Researcher: The starting design is a nanobody against DNA gyrase subunit A from Micrococcaceae, possibly just one domain of it.

The target sequence: MHESELQTKQEMMILEALVQAIDRREEVFDAIGSSENLDEANLRVSQLLGVGENCGRAVLDMQARRFTRDQRQILALHLEELRSKLSRAQ

The starting nanobody: EVKLVESGGGLVQPGGSLRLSCAASGSSIRNMLMGWYRQTPGKQRDLVADITPLDITIYGDSVKGRFTISRDNTKNTVYLQMNSLKPEDTAVYYCYGLDANFNEYWGQGTQVTVSS

Backbone model:
């Protein structure tokens, strides 16, 4: 497999997790607020969203300003762009 | 470590259908990007389909509309439904996995032959 293709798949998995976190922001912040530390928060958020720990970490590192409707749309458009890129790569 | 084992390949006439299965063991596929690739002799492996942990699907342009990838996390299995098969679809089909730590896994392959 081509290395840039792998990087695109990784980015897609991360972007998917970010969009889901924005959509479920009340649950995400409840999970974070009930956690003793960052490791526990990562575990709880990852389990909540059905994602892996790299994606959970990306959610925890997200700046609060990225939760606006226009920022979500930018992420969704980027995700679709990556999906199209993978489809055309073969 | 995840082990992927394909099944369901075989010989089929043009216009026919096959369903490939990929049974995973060693870890759950729930948080994995899973997929199917195919390879003909002397060529690179080509993307057939990917499915993300959140069920976004990606298809190669040559199979779009004819093939459907799906997953059943409770059976730890990924499927490829192949319809309207053409001689050009003849290849070895490989199951692919990308886990939550971005490690890649490949199956051993199953032959699909579309011939009159």
């Amino acid at each position: 497999m081509h290395e840039s293709e792998l990087q695109t798949k990784q980015e897609m998995m991360i972007l998917e997790a970010l969009v889901q976190a924005i959509d479920r922001r009340e649950e995400v912040f409840d999970a974070i607020g009930s956690s003793e530390n960052l490791d526990e928060a990562n575990l709880r958020v990852s389990q909540l969203l059905g994602v892996g720990e790299n994606c959970g970490r990306a959610v925890l590192d997200m700046q609060a300003r990225r939760f606006t409707r226009d920022q979500r749309q930018i992420l969704a458009l980027h995700l679709e762009e990556l999906r199209s890129k993978l489809s055309r790569a073969q | 470590e995840v082990k992927l084992v394909e099944s369901g390949g075989g010989l089929v006439q043009p216009g026919g259908s096959l369903r490939l299965s990929c049974a995973a063991s060693g870890s759950s596929i729930r948080n994995m990007l899973m997929g199917w690739y195919r390879q003909t002799p002397g060529k690179q492996r080509d993307l057939v389909a990917d499915i993300t942990p959140l069920d976004i699907t990606i298809y190669g342009d040559s199979v779009k509309g004819r093939f459907t990838i799906s997953r059943d996390n409770t059976k730890n299995t990924v499927y490829l439904q192949m319809n309207s098969l053409k001689p050009e679809d003849t290849a070895v089909y490989y199951c692919y996995g990308l886990d939550a730590n971005f490690n890649e896994y490949w199956g051993q392959g199953t032959q699909v032959t579309v011939s009159s």

How does it sit?

Modeller: The structures and all shifts in binding come from computation, not measurement. Numbering runs sequentially along each chain and follows no antibody scheme.

The nanobody lies across a mostly helical surface. Its CDR3 covers the target's Leu6, Lys9, Gln10, Met13, Ile14 and Asn54, while CDR1 meets Lys9, Met13 and Val51. CDR2 stretches from the target's Met13, Glu16 and Gln20 over to Arg83, Leu86 and Ser87. Framework residues add contacts near both ends of the target chain.

Researcher: Taking that as the baseline, what does Y96E do in CDR3?

Modeller: The predicted effect is neutral, so the baseline stays. The binder's Tyr96 rests against the target's Met1 and Lys9, whereas Glu96 forms a salt bridge with that lysine. The charge pair may roughly make up for the lost packing.

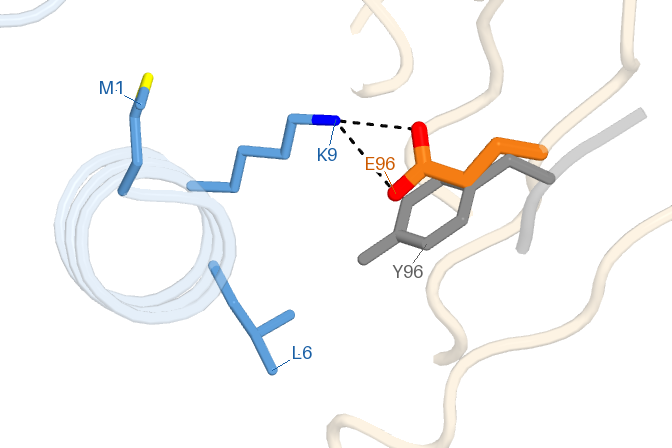
Y96E beside target Met1, Leu6 and Lys9, with the old side chain in gray, the new one in orange and target residues in blue. In every panel, a dashed line is a polar contact in that particular model; the text follows the consensus of the predictions, so the two can differ.

Researcher: And F102H, in the same loop?

Modeller: That mutant underperforms badly in silico. The binder's Phe102 nestles among the target's Gln10, Met13, Ile14 and Asn54. With histidine there is no reliable model of the complex, so I can only infer that a smaller, more polar ring suits this partly greasy patch poorly.

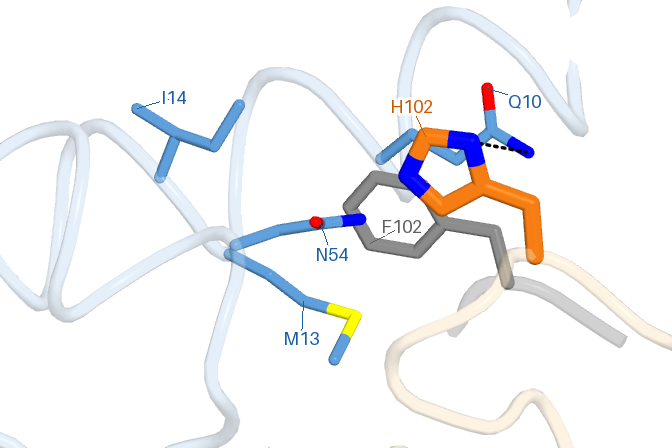
F102H with target Gln10, Met13, Ile14 and Asn54.

Researcher: What about L54S in CDR2?

Modeller: It outperforms the baseline in silico and is carried forward. The binder's Leu54 leans on the target's Glu16 and Gln20, while Ser54 hydrogen-bonds to Glu16 through both backbone and side chain. A small hydroxyl probably suits that carboxylate better than a hydrocarbon does, even though some contacts go, including the backbone bond from binder Ala100 to target Asn54.

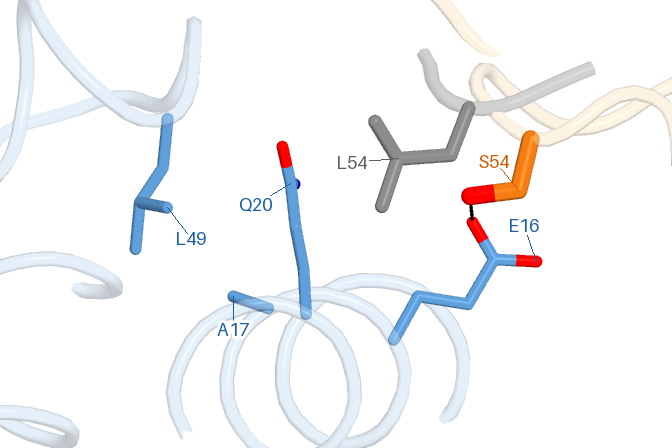
L54S with target Glu16, Ala17, Gln20 and Leu49.

Researcher: With Ser54 in place, how does P53E fare next door?

Modeller: Its predicted effect is strongly negative. The binder's Pro53 sits against target Met13, but Glu53 brings a negative charge close to target Glu16. Repulsion is a likely cause, and the binder's Ser54 also loses its backbone bond to that glutamate.

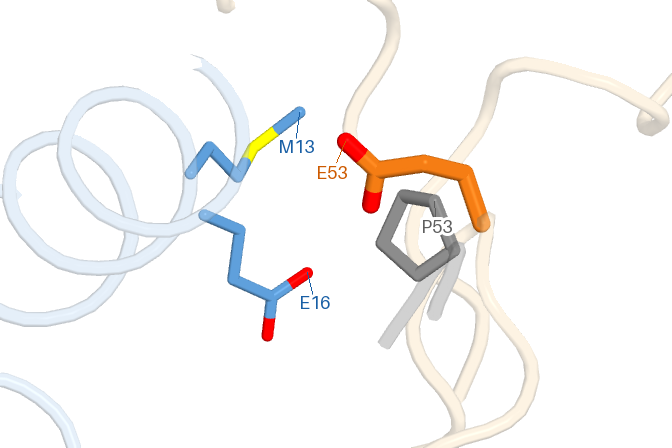
P53E with target Met13 and Glu16.

Researcher: What happens with F102I?

Modeller: It underperforms by a wide margin in silico. The prediction settles on no trustworthy arrangement, so there are no new contacts to inspect. Isoleucine is hydrophobic too, which suggests that the target patch around Met13 and Ile14 also needs phenylalanine's size or flat shape.

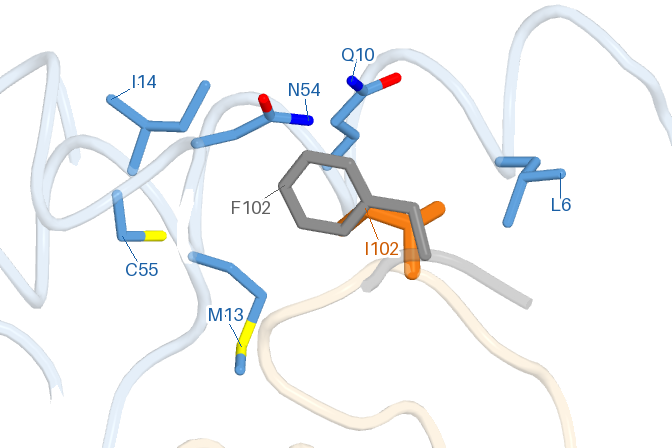
F102I with target Leu6, Gln10, Met13, Ile14, Asn54 and Cys55.

Researcher: And Y96G?

Modeller: The predicted effect is negative. Glycine gives up the tyrosine's contacts with target Met1 and Lys9 and makes no lasting ones of its own. Unlike glutamate at this position, it offers the lysine nothing in exchange, which may explain the difference.

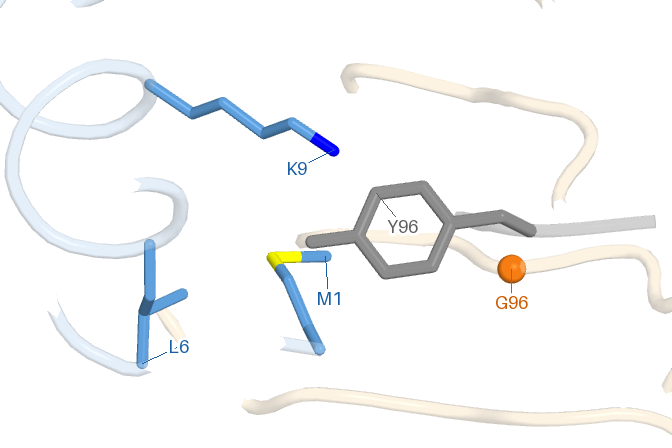
Y96G with target Met1, Leu6 and Lys9.

Researcher: How does T57S in CDR2 compare?

Modeller: In silico, it underperforms severely. The binder's Thr57 makes a backbone hydrogen bond to target Arg83, which Ser57 does not sustain. Binder Ile58 also slips off target Ser87, and binder Ser54 loses its backbone bond. Serine has the same backbone atoms, so threonine's branching may be what holds this stretch in position.

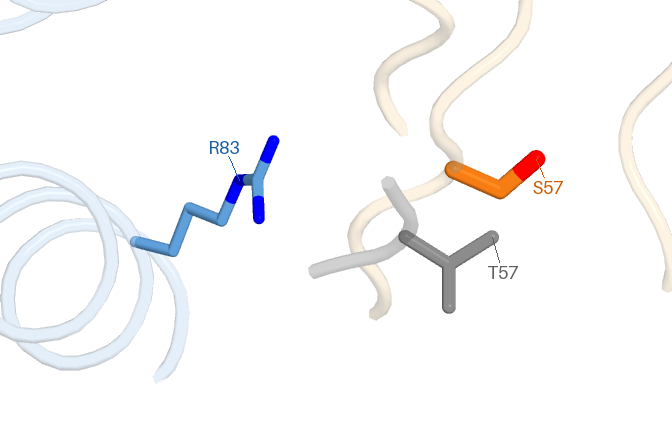
T57S with target Arg83.

Researcher: What does L98F do in CDR3?

Modeller: It has a large negative predicted effect. The binder's Leu98 fits against the target's Leu6, Lys9 and Met13. Phe98 keeps those and reaches Gln10 as well, but binder Leu33 loses touch with target Met13. The ring may crowd a spot that leucine already fills well.

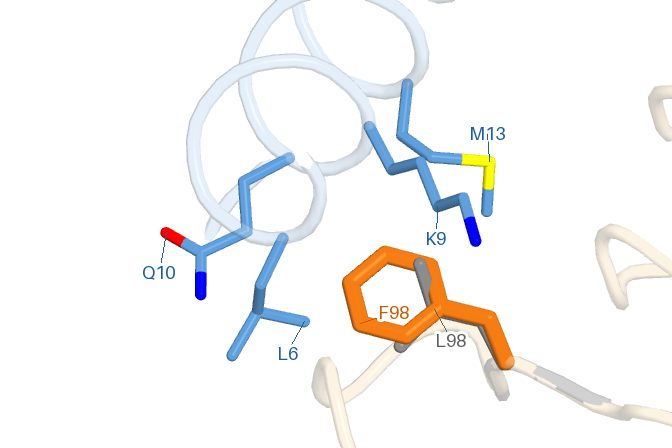
L98F with target Leu6, Lys9, Gln10 and Met13.

Researcher: And E104W, further along CDR3?

Modeller: This mutant underperforms in silico. The binder's Glu104 touches target Leu6, and Trp104 extends to Lys9 too. Its neighbours rearrange: binder Tyr96 replaces Tyr37 in hydrogen-bonding to that lysine, and binder Leu98 leaves target Leu6. The added bulk seems to disturb more than it contributes.

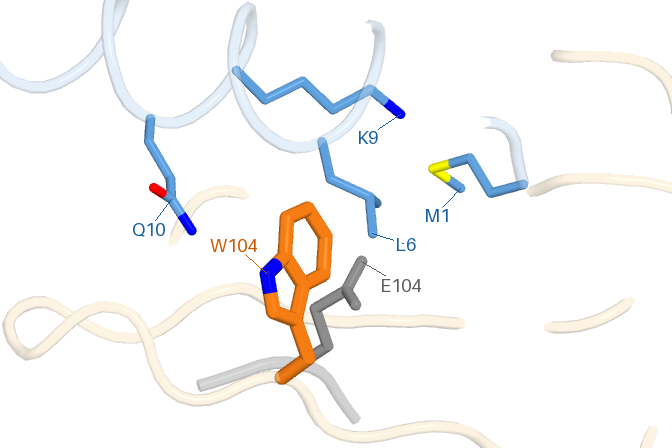
E104W with target Met1, Leu6, Lys9 and Gln10.

Researcher: What comes of S54T?

Modeller: The predicted effect is negative. The binder's Thr54 keeps a side-chain hydrogen bond to target Glu16 and touches Gln20, but lacks serine's backbone bond. The extra methyl group may hinder a close approach, so a hydroxyl alone appears insufficient to match serine.

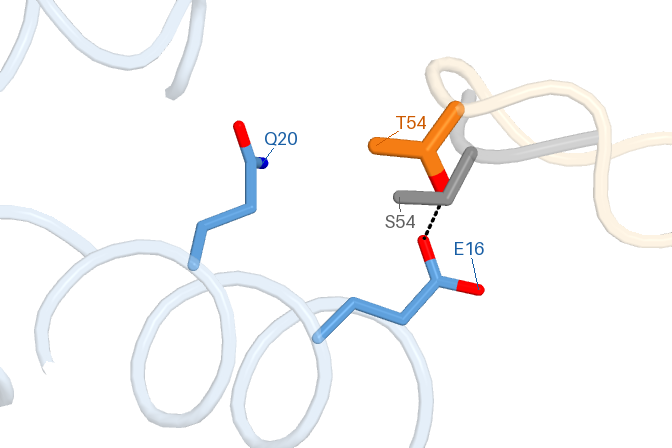
S54T with target Glu16 and Gln20.

Researcher: How about D99Y in CDR3?

Modeller: It underperforms heavily in silico. Aspartate and tyrosine alike only graze target Met13. Elsewhere, binder Ser54 loses its backbone bond to target Glu16, while binder Ile56 and Ile58 gain packing. These contacts do not explain so large a drop.

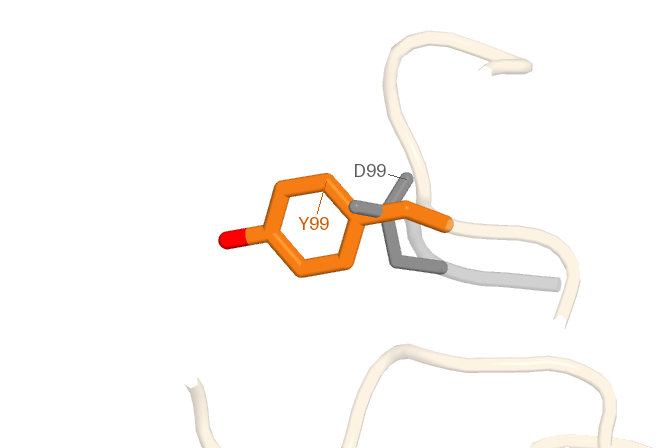
D99Y, with no target residue near enough to be drawn.

Researcher: What is predicted for P53N?

Modeller: A negative predicted effect. The binder's Asn53 trades proline's contact with target Met13 for a hydrogen bond to the backbone of target Gly50, and binder Ser54 again loses its backbone bond. Since no charge is added here, proline's packing or rigidity probably matters in its own right.

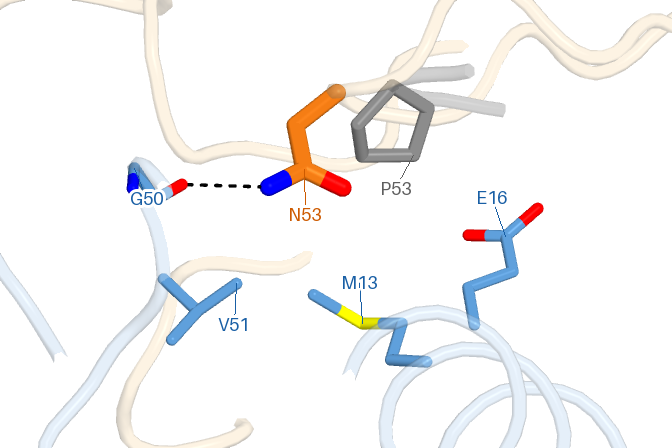
P53N with target Met13, Glu16, Gly50 and Val51.

Researcher: And L33Q in CDR1?

Modeller: The mutant greatly underperforms in silico. The binder's Leu33 contacts both Lys9 and Met13 of the target, whereas Gln33 retains only Met13, and the binder's Ser54 and Ile58 lose contacts too. A polar amide is probably a poor partner for methionine and the hydrocarbon stem of lysine.

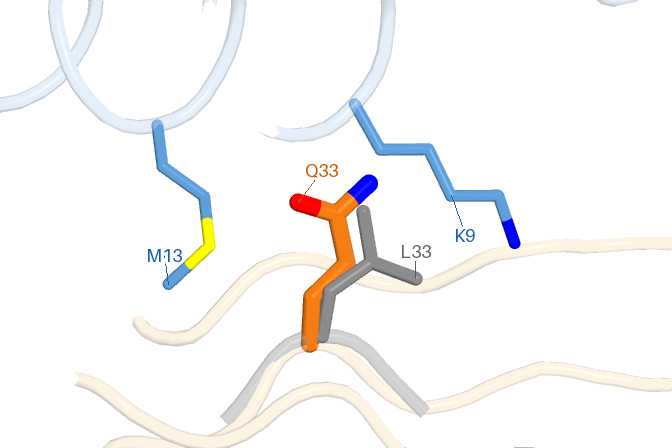
L33Q with target Lys9 and Met13.

Researcher: What about L33F?

Modeller: The predicted effect is positive, and the baseline now carries L54S+L33F. The binder's Phe33 meets the same target residues as leucine, Lys9 and Met13, perhaps covering them more fully with its broad ring. The gain comes despite binder Asp50 losing its salt bridge to target Lys9, and binder Asp61 its hydrogen bond to target Ser87.

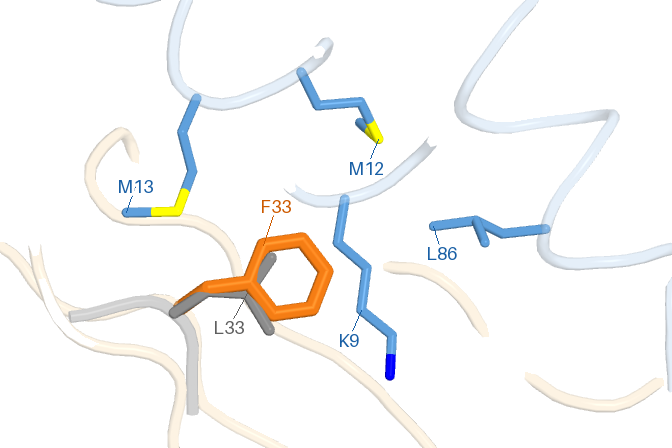
L33F with target Lys9, Met12, Met13 and Leu86.

Researcher: On that baseline, how does Y96S do?

Modeller: It underperforms in silico. The binder's Tyr96 lies along target Lys9, but Ser96 hardly reaches either Lys9 or Met1. The return of binder Asp50's salt bridge does not rescue it. Taken with glycine and glutamate, this suggests the position needs enough length to engage the lysine.

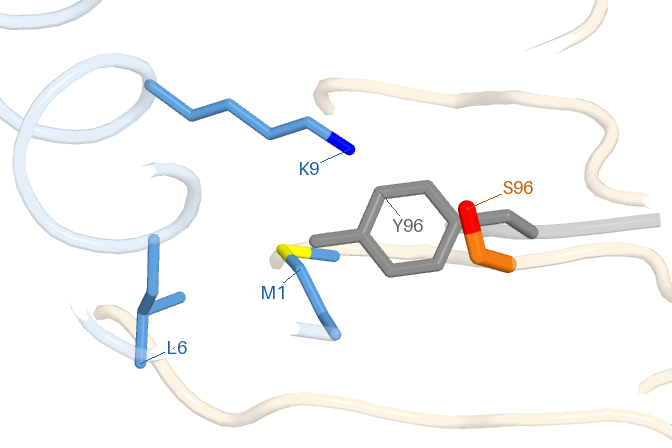
Y96S with target Met1, Leu6 and Lys9.

Researcher: And F102V?

Modeller: Here the predicted effect is sharply negative. The binder's Val102 touches target Leu6 and Gln10, giving up phenylalanine's contacts with Met13, Ile14 and Asn54. Valine looks too short to span the patch.

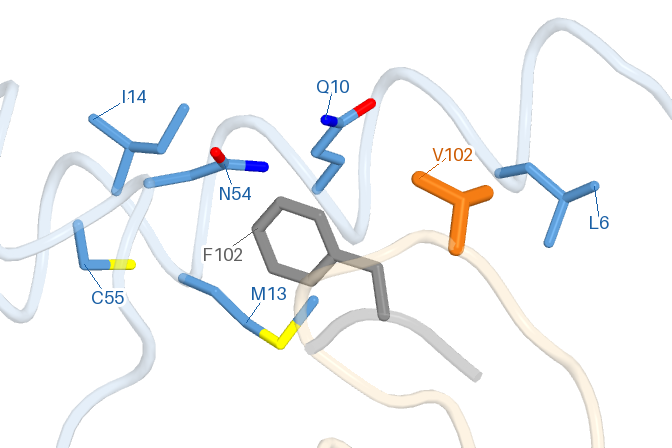
F102V with target Leu6, Gln10, Met13, Ile14, Asn54 and Cys55.

Researcher: What does F102L give?

Modeller: It also underperforms by a long way in silico. The binder's Leu102 holds on only to target Gln10, losing Met13, Ile14 and Asn54. Even this longer aliphatic side chain apparently cannot reproduce the reach and flat face of the phenyl ring.

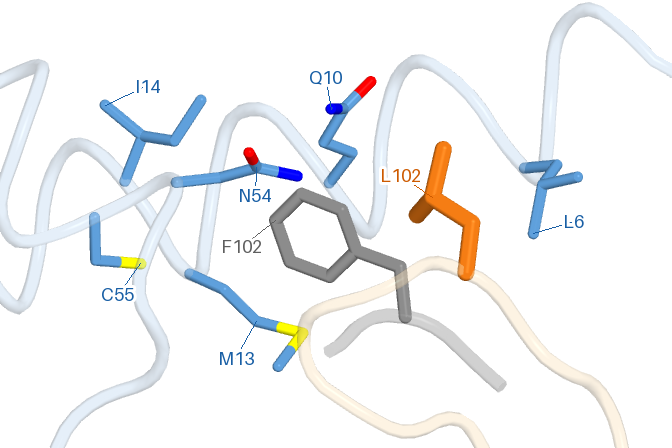
F102L with target Leu6, Gln10, Met13, Ile14, Asn54 and Cys55.

Researcher: How does P53Y turn out?

Modeller: Its predicted effect is negative. The binder's Tyr53 hydrogen-bonds to the target backbone at Met13 and Ala17 and presses against Met13, Glu16 and Val51. However, binder Asn31 loses its bond to target Gly50, and binder Ser54 its backbone bond to target Glu16. Every replacement tried for proline costs that Ser54 bond, suggesting that loop shape outweighs the added contacts.

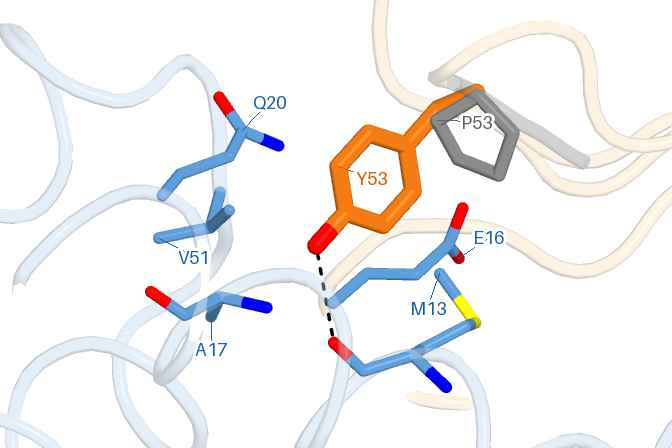
P53Y with target Met13, Glu16, Ala17, Gln20 and Val51.

Researcher: Which design is best overall?

Modeller: The one carrying L33F+L54S, which far outperforms the starting design in silico and has a confidently predicted interface.

Its sequence: EVKLVESGGGLVQPGGSLRLSCAASGSSIRNMFMGWYRQTPGKQRDLVADITPSDITIYGDSVKGRFTISRDNTKNTVYLQMNSLKPEDTAVYYCYGLDANFNEYWGQGTQVTVSS

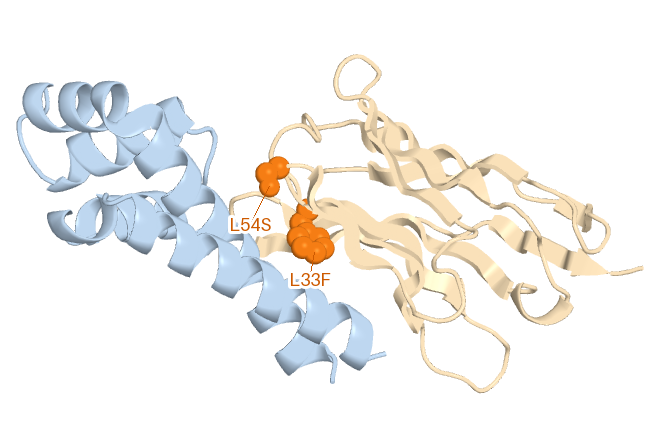
The whole final complex, with the target in pale blue, the binder in pale orange and the side chains changed by L33F+L54S as orange spheres.

Researcher: So what does this target want from a binder?

Modeller: The predictions favor a well-fitted hydrophobic cover over the target helix around Lys9 and Met13, supplied by the binder's Phe33, Leu98 and Phe102. Size is specific to each position: phenylalanine is preferred at 33 and over every alternative tried at 102, but leucine is preferred at 98. Binder position 96 does best with a side chain that reaches target Lys9, either tyrosine by packing or glutamate by charge.

Opposite target Glu16, they favor a small hydrogen-bond donor, the binder's Ser54, alongside Thr52. Keeping the binder's Pro53 and Thr57 appears to hold CDR2 in shape, with its Ile56, Ile58 and Tyr59 lying along the target helix from Arg83 to Ser87.

They disfavor negative charge at binder position 53, polar replacements at 33 or 102, very short side chains at 96, and extra bulk at 54, 98 or 104. They also favor keeping the binder's Asp99 over tyrosine, although it scarcely meets the target. An added contact is no guarantee of better predicted binding, especially when neighbouring residues lose theirs.